Nanobody design against a Deinococcus regulator of ribonuclease activity homolog

The starting design is a 116-residue nanobody (VHH): QLQLVESGGGLVQAGGSLRLSCTASGSSDFMGWFRQGPGKEREFVAVINWDGDRTYYVDSVKGRFTISRDNAKNTLYLQMNSLKSEDTAVYYCAALDVANSQFAYWGKGTRVTVSS

Its target is this Deinococcus protein, or possibly one domain of it: MTDPELAALADELHRALPGRDLTCDLSDALGHGESQDGGGALPPGFRPLHSRRPFAGLAVTASPQDTELGAVYAALDLAPAGSVLVIGGPATHAFWGERTTRAALGRGVRAAVLAGACRDVSAVHHLGFAVVCSGVTPLAGRRREGGAVQVPLAVGGVLVYPGDLVVGDDNGVVVVPARRAAEIVPALLRALPSALSPDRSTP

Predicted complex (target, then binder):
């Protein structure tokens, strides 16, 4: 499946998320954590910062150098609308806050999934942006150049490649490998009451 | 602390080939190559998983560069074919720190110069 076609599937899934627990269905479709293709559910310690902000989008990855924020801003600069940023880095520092949230909203980024921590919790709430993180801290790194973007990451031991489908809701985050998304997402959407083919009667 | 040592850099004519090696002091699930050209930011080149069956390349090198590894020797390779002047850079071996979700282990680099 081409990148534009996969992005369109992510958009359709994103619109179907409110009021549902589709990360659970996606986790089941990936084999209940038994997949050998990478992906799967992030560990339970990765929680939405604020409830009821579900998201689906293709991963744009950032691998910070040490605790520096350069890779985060570089990922924001290239992120297409509808994407989900997946950001590495140690849990000792916040890699996301108000400034990055405002930049992400300006780019149409749907969410940030952090291996590490977040700060500016009140500002992120008021701005209506979705963040999944392992914790919160007021301690942020400095904006210095360094790190890498659009490289594979492991977040909580779960492999995330650039372009993988990242889906989040109040249950947590599921990473669907890009090659698996083309089969899993259409099947899931067809099974939903509002997404099913309207008529199965014989012609 | 994982230590990485690159070798195999040098001067090569455009259209030529070169193979880089990186010896690691231990195993890592993900290893890759990055490069930094004159006056440019360091950029991703290629990454490979432990089993060698999952690779990912930057578009500018697809079809010309091949990443591989020999886990018995803890050695990572980059076979560079059809080299272009824009491939001139210092090439760095890197390994993912899974616990911190970042590429945290880096070699000192090996220089590749592609002459016209």
């Amino acid at each position: 499946m081409t990148d534009p076609e996969l992005a369109a599937l992510a958009d359709e899934l994103h619109r179907a998320l409110p009021g549902r627990d589709l990360t659970c269905d996606l986790s089941d479709a990936l084999g209940h954590g038994e997949s050998q293709d990478g992906g799967g559910a992030l560990p339970p310690g990765f929680r939405p910062l604020h409830s009821r902000r579900p998201f689906a989008g293709l991963a744009v990855t950032a691998s910070p150098q040490d605790t520096e924020l350069g890779a985060v801003y570089a990922a924001l600069d290239l992120a297409p609308a509808g994407s989900v940023l997946v950001i590495g880095g140690p849990a000792t520092h916040a890699f996301w806050g108000e400034r990055t949230t405002r930049a992400a909203l300006g780019r149409g980024v749907r969410a940030a999934v952090l291996a590490g921590a977040c700060r500016d919790v009140s500002a992120v709430h008021h701005l209506g942006f979705a963040v999944v993180c392992s914790g919160v801290t007021p301690l942020a790194g400095r904006r210095r150049e360094g790190g890498a973007v659009q490289v594979p990451l492991a977040v909580g031991g779960v492999l995330v490649y650039p372009g993988d489908l990242v889906v989040g809701d109040d249950n947590g985050v599921v990473v669907v490998p890009a090659r698996r998304a083309a089969e899993i997402v259409p099947a899931l959407l067809r099974a939903l009451p509002s997404a099913l083919s309207p008529d199965r009667s014989t012609p | 602390q994982l230590q990485l040592v690159e070798s195999g850099g040098g001067l090569v004519q455009a259209g030529g080939s070169l193979r880089l090696s990186c010896t690691a002091s231990g195993s890592s699930d993900f290893m890759g190559w990055f490069r930094q050209g004159p006056g440019k930011e360091r950029e991703f080149v290629a990454v490979i998983n432990w089993d060698g069956d999952r690779t990912y390349y930057v578009d500018s090198v697809k079809g010309r560069f091949t990443i591989s590894r020999d886990n018995a020797k803890n050695t990572l390779y980059l076979q560079m074919n059809s080299l272009k002047s824009e491939d001139t850079a210092v090439y760095y071996c890197a390994a993912l720190d899974v616990a911190n979700s970042q590429f945290a282990y880096w070699g000192k680099g090996t220089r590749v110069t592609v002459s016209s």

Binder F30, F34, F44 and V47 cover a hydrophobic patch formed by target V151, P152 and L159. The binder's N100–F103 loop makes hydrogen bonds, largely involving backbone, with target S63, P64, D66, G89 and A154, while binder R54 reaches target D37. Numbering is sequential along each chain and follows no antibody scheme.

All structures and binding effects here are computed and remain to be confirmed by experiment. Each binder mutant is built on and compared with the template, the best design so far.

Mutant 1. L96→V + S101→D. L96 grazes target L153 and A154; S101 rests on target G88 and hydrogen-bonds to the backbones of G89 and A154. The pair is predicted to impair binding severely. No reliable pose emerges. A carboxylate among backbone carbonyls could be costly, but the two mutations cannot be separated.

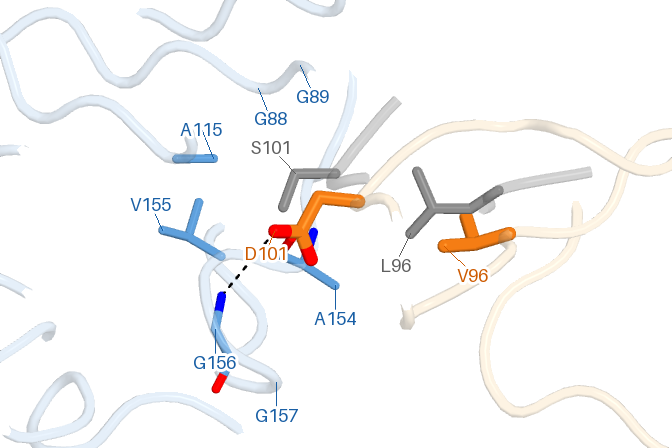
L96→V and S101→D near target G88, G89 and A154, with old side chains gray, new ones orange and target residues blue. These views use one predicted model apiece and draw its polar contacts as dashes; the text follows the consensus of the predictions, so the two can differ.

Mutant 2. Q102→Y replaces an amide that hydrogen-bonds to the backbone of target P64 and D66. This mutant ranks far lower. It cannot be placed confidently on the target, perhaps because a rigid ring fits poorly where the flexible amide meets the loop.

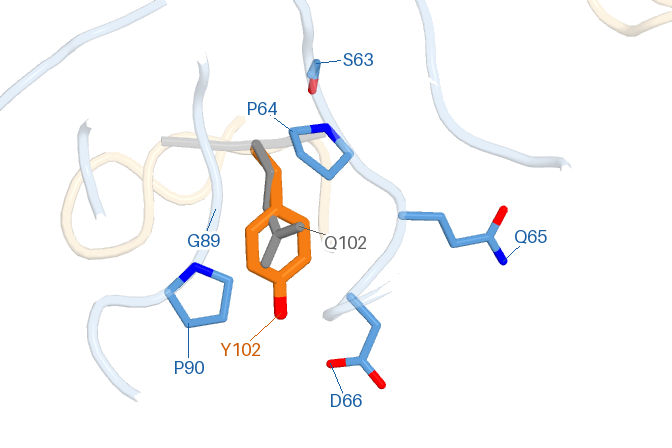
Q102→Y beside target S63–D66.

Mutant 3. F30→L changes a ring that lies against target L159. The predicted effect is positive, and L30 enters the template. Leucine keeps that contact and adds target P152 and L153, suggesting that its branched shape fits the patch better than a flat ring does.

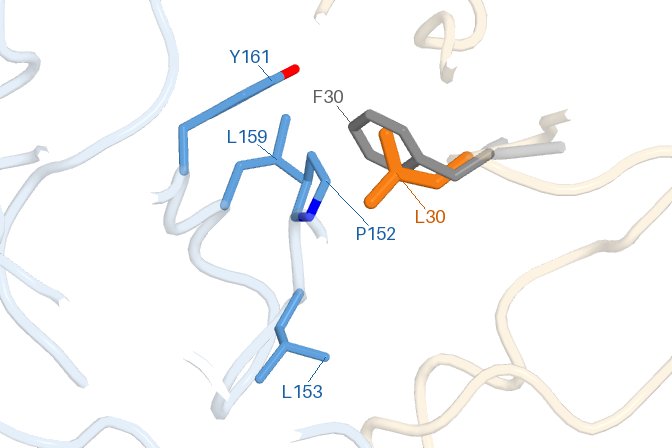
F30→L with target P152, L153 and L159.

Mutant 4. N49→M + N100→V. N49 brushes target Y161, while N100 shares a backbone hydrogen bond with target G89 and leans on P90. The combination is computed to be strongly unfavorable. M49 reaches target L159 and V100 keeps both contacts, but binder L30 loses target L153 and binder R54 loses packing on target Y161. Disturbed neighbors may account for the cost.

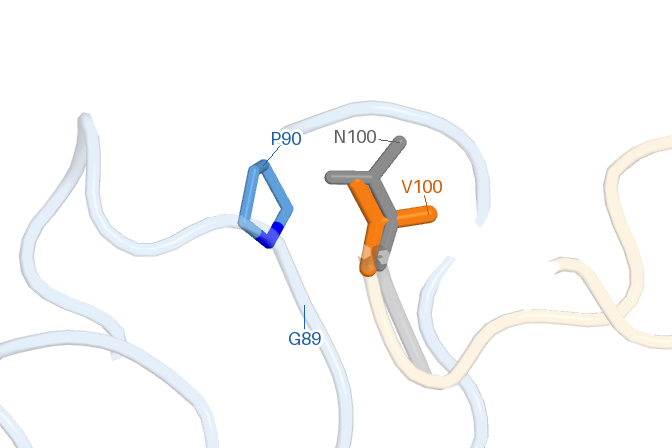
N100→V next to target G89 and P90.

Mutant 5. N100→Q lengthens the amide beside target G89 and P90. The mutant is expected to be a weaker binder. The backbone bond survives and binder Q102 gains packing on target D66, but contact with target P90 disappears. The shorter asparagine probably fits this turn better.

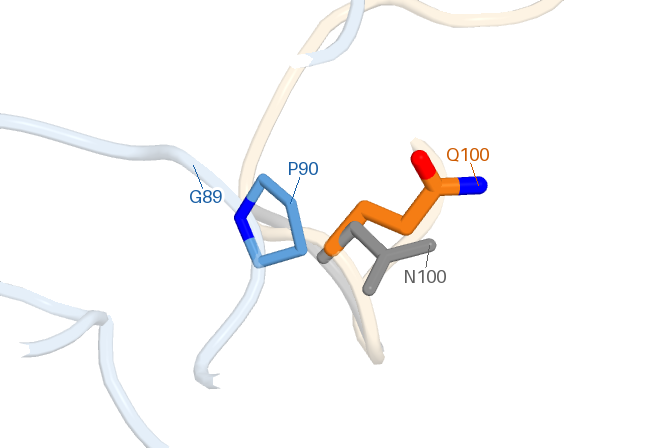
N100→Q next to target G89 and P90.

Mutant 6. F103→Y adds a hydroxyl to a residue that touches target V151 and has a backbone hydrogen bond to target S63. The mutation is predicted to improve binding and is carried forward. Y103 retains both interactions, contacts target P152 and hydrogen-bonds to its backbone. The hydroxyl apparently supplies a polar anchor without sacrificing ring packing.

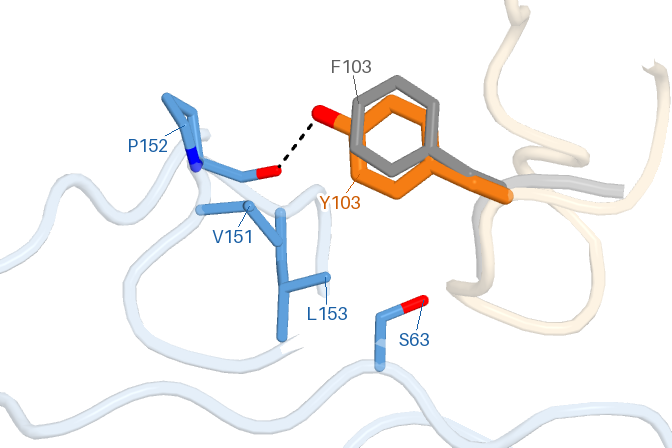
F103→Y with target S63, V151 and P152.

Mutant 7. Q102→M + Y103→N. Q102 bonds to target P64 and D66, and Y103 spans target S63, V151 and P152. The predicted effect is strongly negative. With no dependable pose to inspect, a plausible cause is the joint removal of glutamine's hydrogen-bonding group and tyrosine's ring.

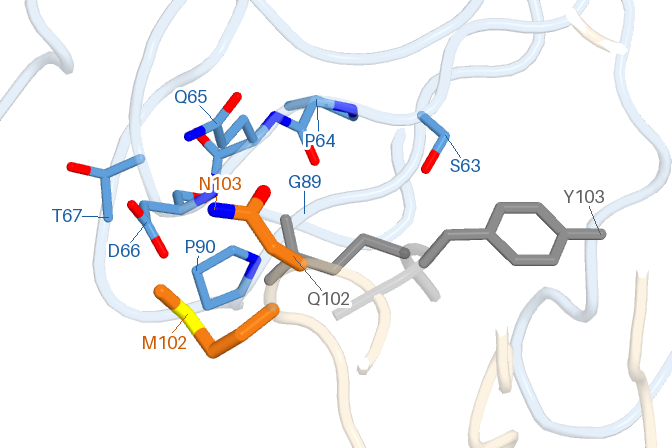
Q102→M and Y103→N, overlaid on the template's pose, near target S63–T67.

Mutant 8. W50→K + L96→W. W50 has no lasting target contact, and L96 sits against target L153 and A154. The mutant ranks higher and becomes the template. W96 keeps that packing and hydrogen-bonds to the backbone of target A154, as binder S101 gives up its own bond there. Binder L30, S101 and Q102 gain packing on target A154, G89 and D66, respectively. K50 makes no steady contact, so the indole, with its broad face and NH donor, is the likelier contributor, though it is not tested alone.

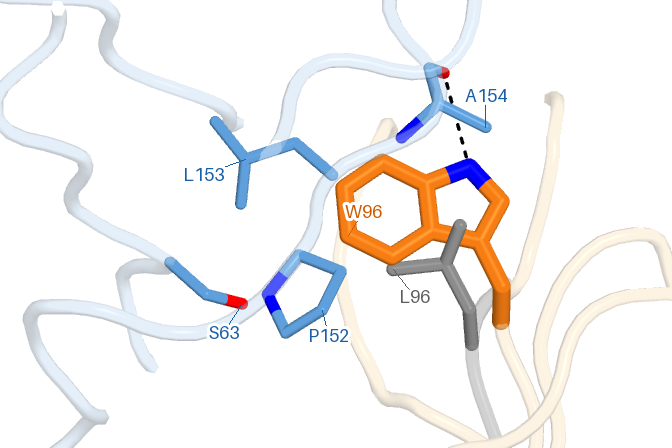
L96→W with target P152, L153 and A154.

Mutant 9. R54→E + Y56→I. R54 bonds to the backbone of target D37 and lies on target Y161; Y56 covers target P152, Y161 and P162. A much weaker binder is expected. E54 trades arginine's contacts for a salt bridge with target R179, while I56 keeps tyrosine's partners. The bridge seemingly cannot offset losing the arginine, the ring, or both.

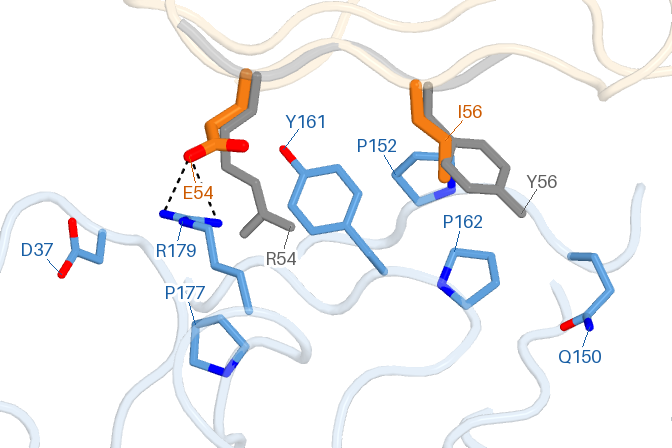
R54→E and Y56→I among target D37, P152, Y161, P162 and R179.

Mutant 10. S101→F + Q102→N. S101 nestles against target G88 and G89, and Q102 bonds to target P64 and D66. Together they are computed to be unfavorable. F101 adds contacts with target F46, A115 and V155, whereas the shorter N102 reaches only target P64. Extra hydrophobic contact evidently does not guarantee a better fit.

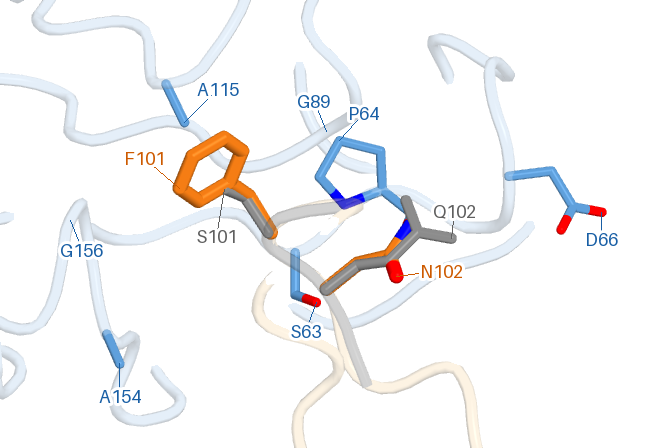
S101→F and Q102→N with target P64, D66, G89 and A115.

Mutant 11. D29→E + S101→H. D29 skims target A154, G157 and L159, while S101 contacts target G88 and G89. Predicted binding is essentially unchanged, and the template stays. E29 settles on target A154. H101 keeps serine's contacts, adds target A115 and V155, and bonds to the backbone of target G156. A polar ring appears to be accommodated, though the added contacts bring no net gain.

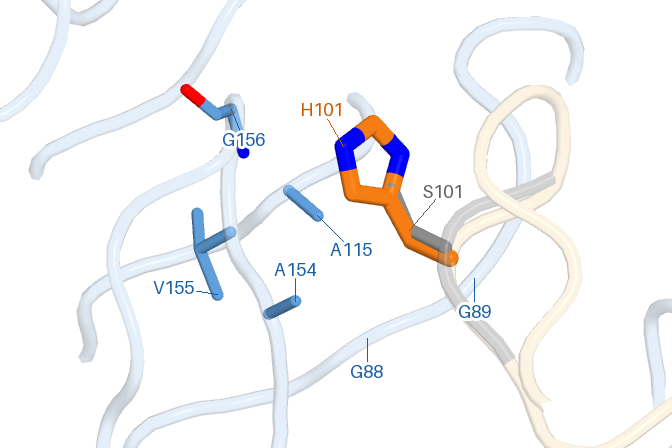
S101→H with target G88, G89, A115, V155 and G156.

Mutant 12. D29→E alone extends the acid at the fringe of target A154, G157 and L159. It ranks level with the template and is not kept. E29 only grazes target A154, consistent with a peripheral position. This suggests that S101→H is also roughly neutral.

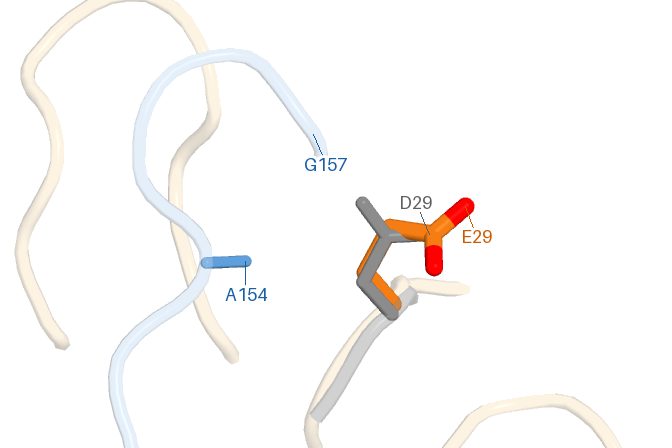
D29→E near target A154 and G157.

Mutant 13. L30→V + R54→V. L30 contacts target P152, L153, A154 and L159, and R54 engages target D37 and Y161. These mutations are predicted to impair binding greatly. Each valine touches only target L159, and binder S101 and Y103 also lose packing. The valines are probably too short to fill these sites, although their separate costs are unknown.

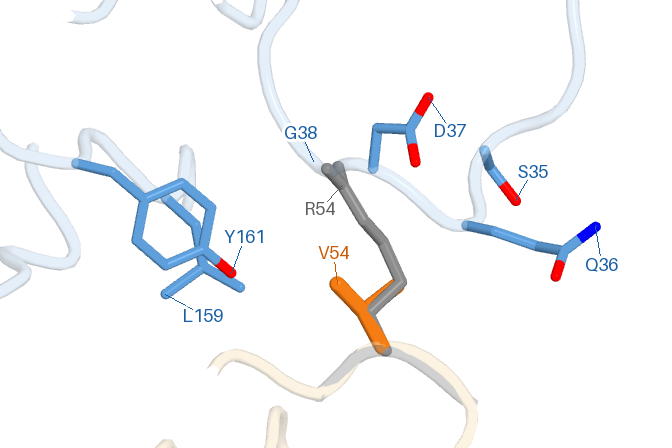
R54→V near target D37, L159 and Y161, with the template overlaid on the mutant's pose.

Mutant 14. Q102→N alone shortens the amide bonded to target P64 and D66. The predicted effect is neutral, so Q102 stays. N102 keeps only the bond to target P64, and binder Y103 loses its bond to target S63. These losses seem tolerable, which points to F101, alone or in combination, as the liability in mutant 10.

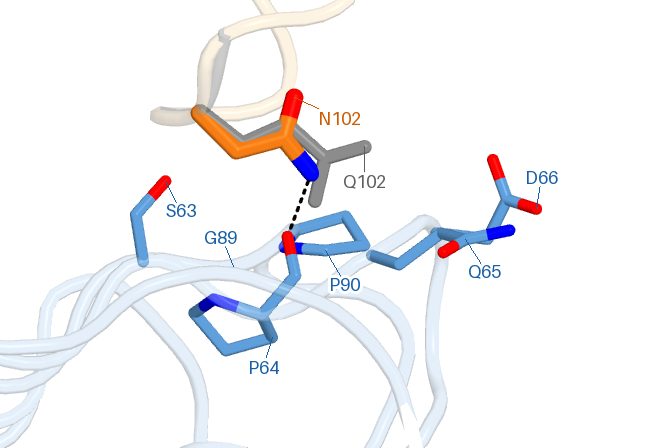
Q102→N beside target S63, P64 and D66.

Mutant 15. L30→W + S101→M. L30 covers target P152–A154 and L159, while S101 adjoins target G88 and G89. The mutant ranks much lower. W30 keeps only target A154 and L159, and M101 reaches target F46, A115 and V155. The pose shifts, separating binder R54 from target D37 and Y161, and binder Y56 from target P152. One or both larger side chains may push the nanobody out of register.

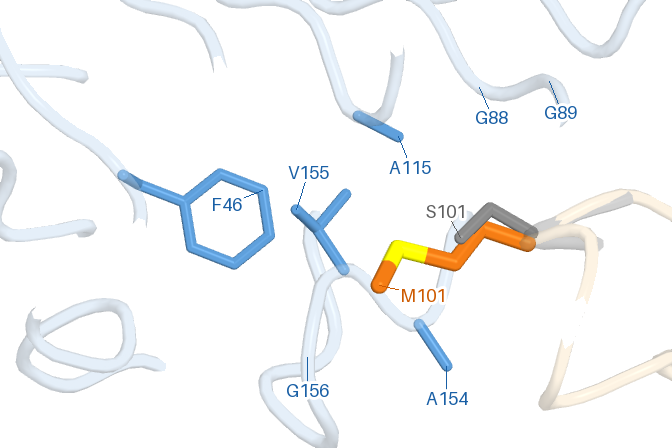
S101→M with target F46, G89, A115 and V155.

Mutant 16. D29→E + N49→P. D29 lightly touches target A154, G157 and L159, as N49 does target L159 and Y161. The pair is computed to be favorable, and both mutations are kept. E29 remains peripheral, while P49 rests on target L159. Binder R54 exchanges its bond to target D37 for a backbone hydrogen bond with target Y161 and a salt bridge with target D164. Since D29→E alone is neutral, proline probably drives the gain. M49 also reaches target L159 in mutant 4, so shaping the loop that carries R54 may matter more than that contact.

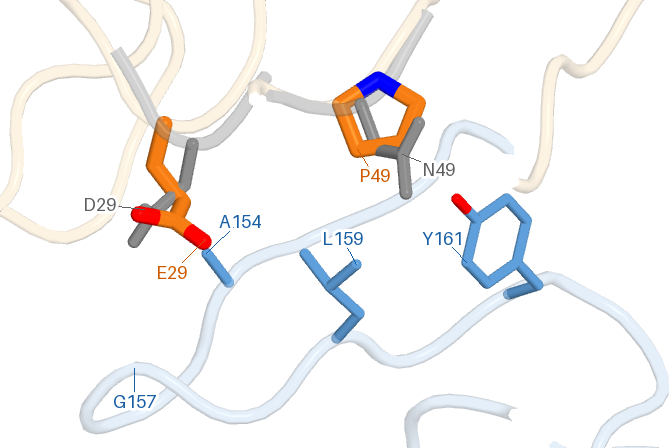
D29→E and N49→P with target A154, L159 and Y161.

Mutant 16 is the best design overall, carrying D29→E + F30→L + N49→P + W50→K + L96→W + F103→Y. Its interface is modelled with confidence, and it is expected to be a much stronger binder than the starting design.

Final sequence: QLQLVESGGGLVQAGGSLRLSCTASGSSELMGWFRQGPGKEREFVAVIPKDGDRTYYVDSVKGRFTISRDNAKNTLYLQMNSLKSEDTAVYYCAAWDVANSQYAYWGKGTRVTVSS

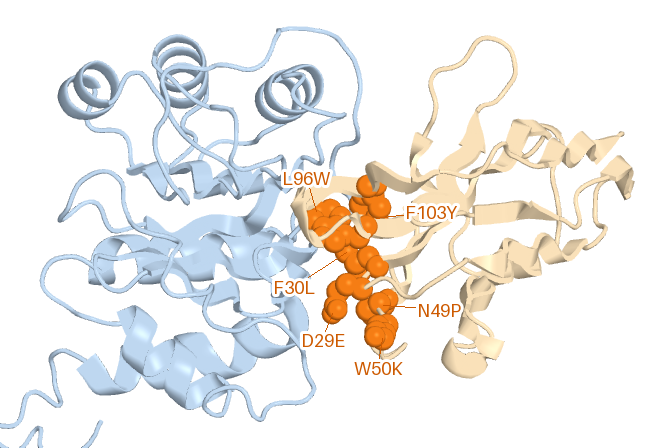
The final complex, with the target pale blue, the binder pale orange and side chains that differ from the start as orange spheres.

The predictions favor a binder that covers target V151–A154 and L159 with well-fitted hydrophobic groups while hydrogen-bonding to exposed backbone. On the binder, that means leucine at 30, supported by F34, F44, V47 and Y56, and aromatic hydrogen-bond donors at 103 (tyrosine) and probably 96 (tryptophan). Proline at 49 appears to help binder R54 engage target Y161 and D164, while binder D53 pairs with target R179. Facing the target's S63–D66 and G88–P90 loops, the preferred binder residues are polar: asparagine at 100, serine or histidine at 101, and glutamine or asparagine at 102.

The predictions disfavor glutamine at 100 and tyrosine at 102. On the less certain evidence of paired mutations, they also argue against acidic or large hydrophobic residues at 101, valine or tryptophan at 30, and giving up R54 or the rings at 56 and 103.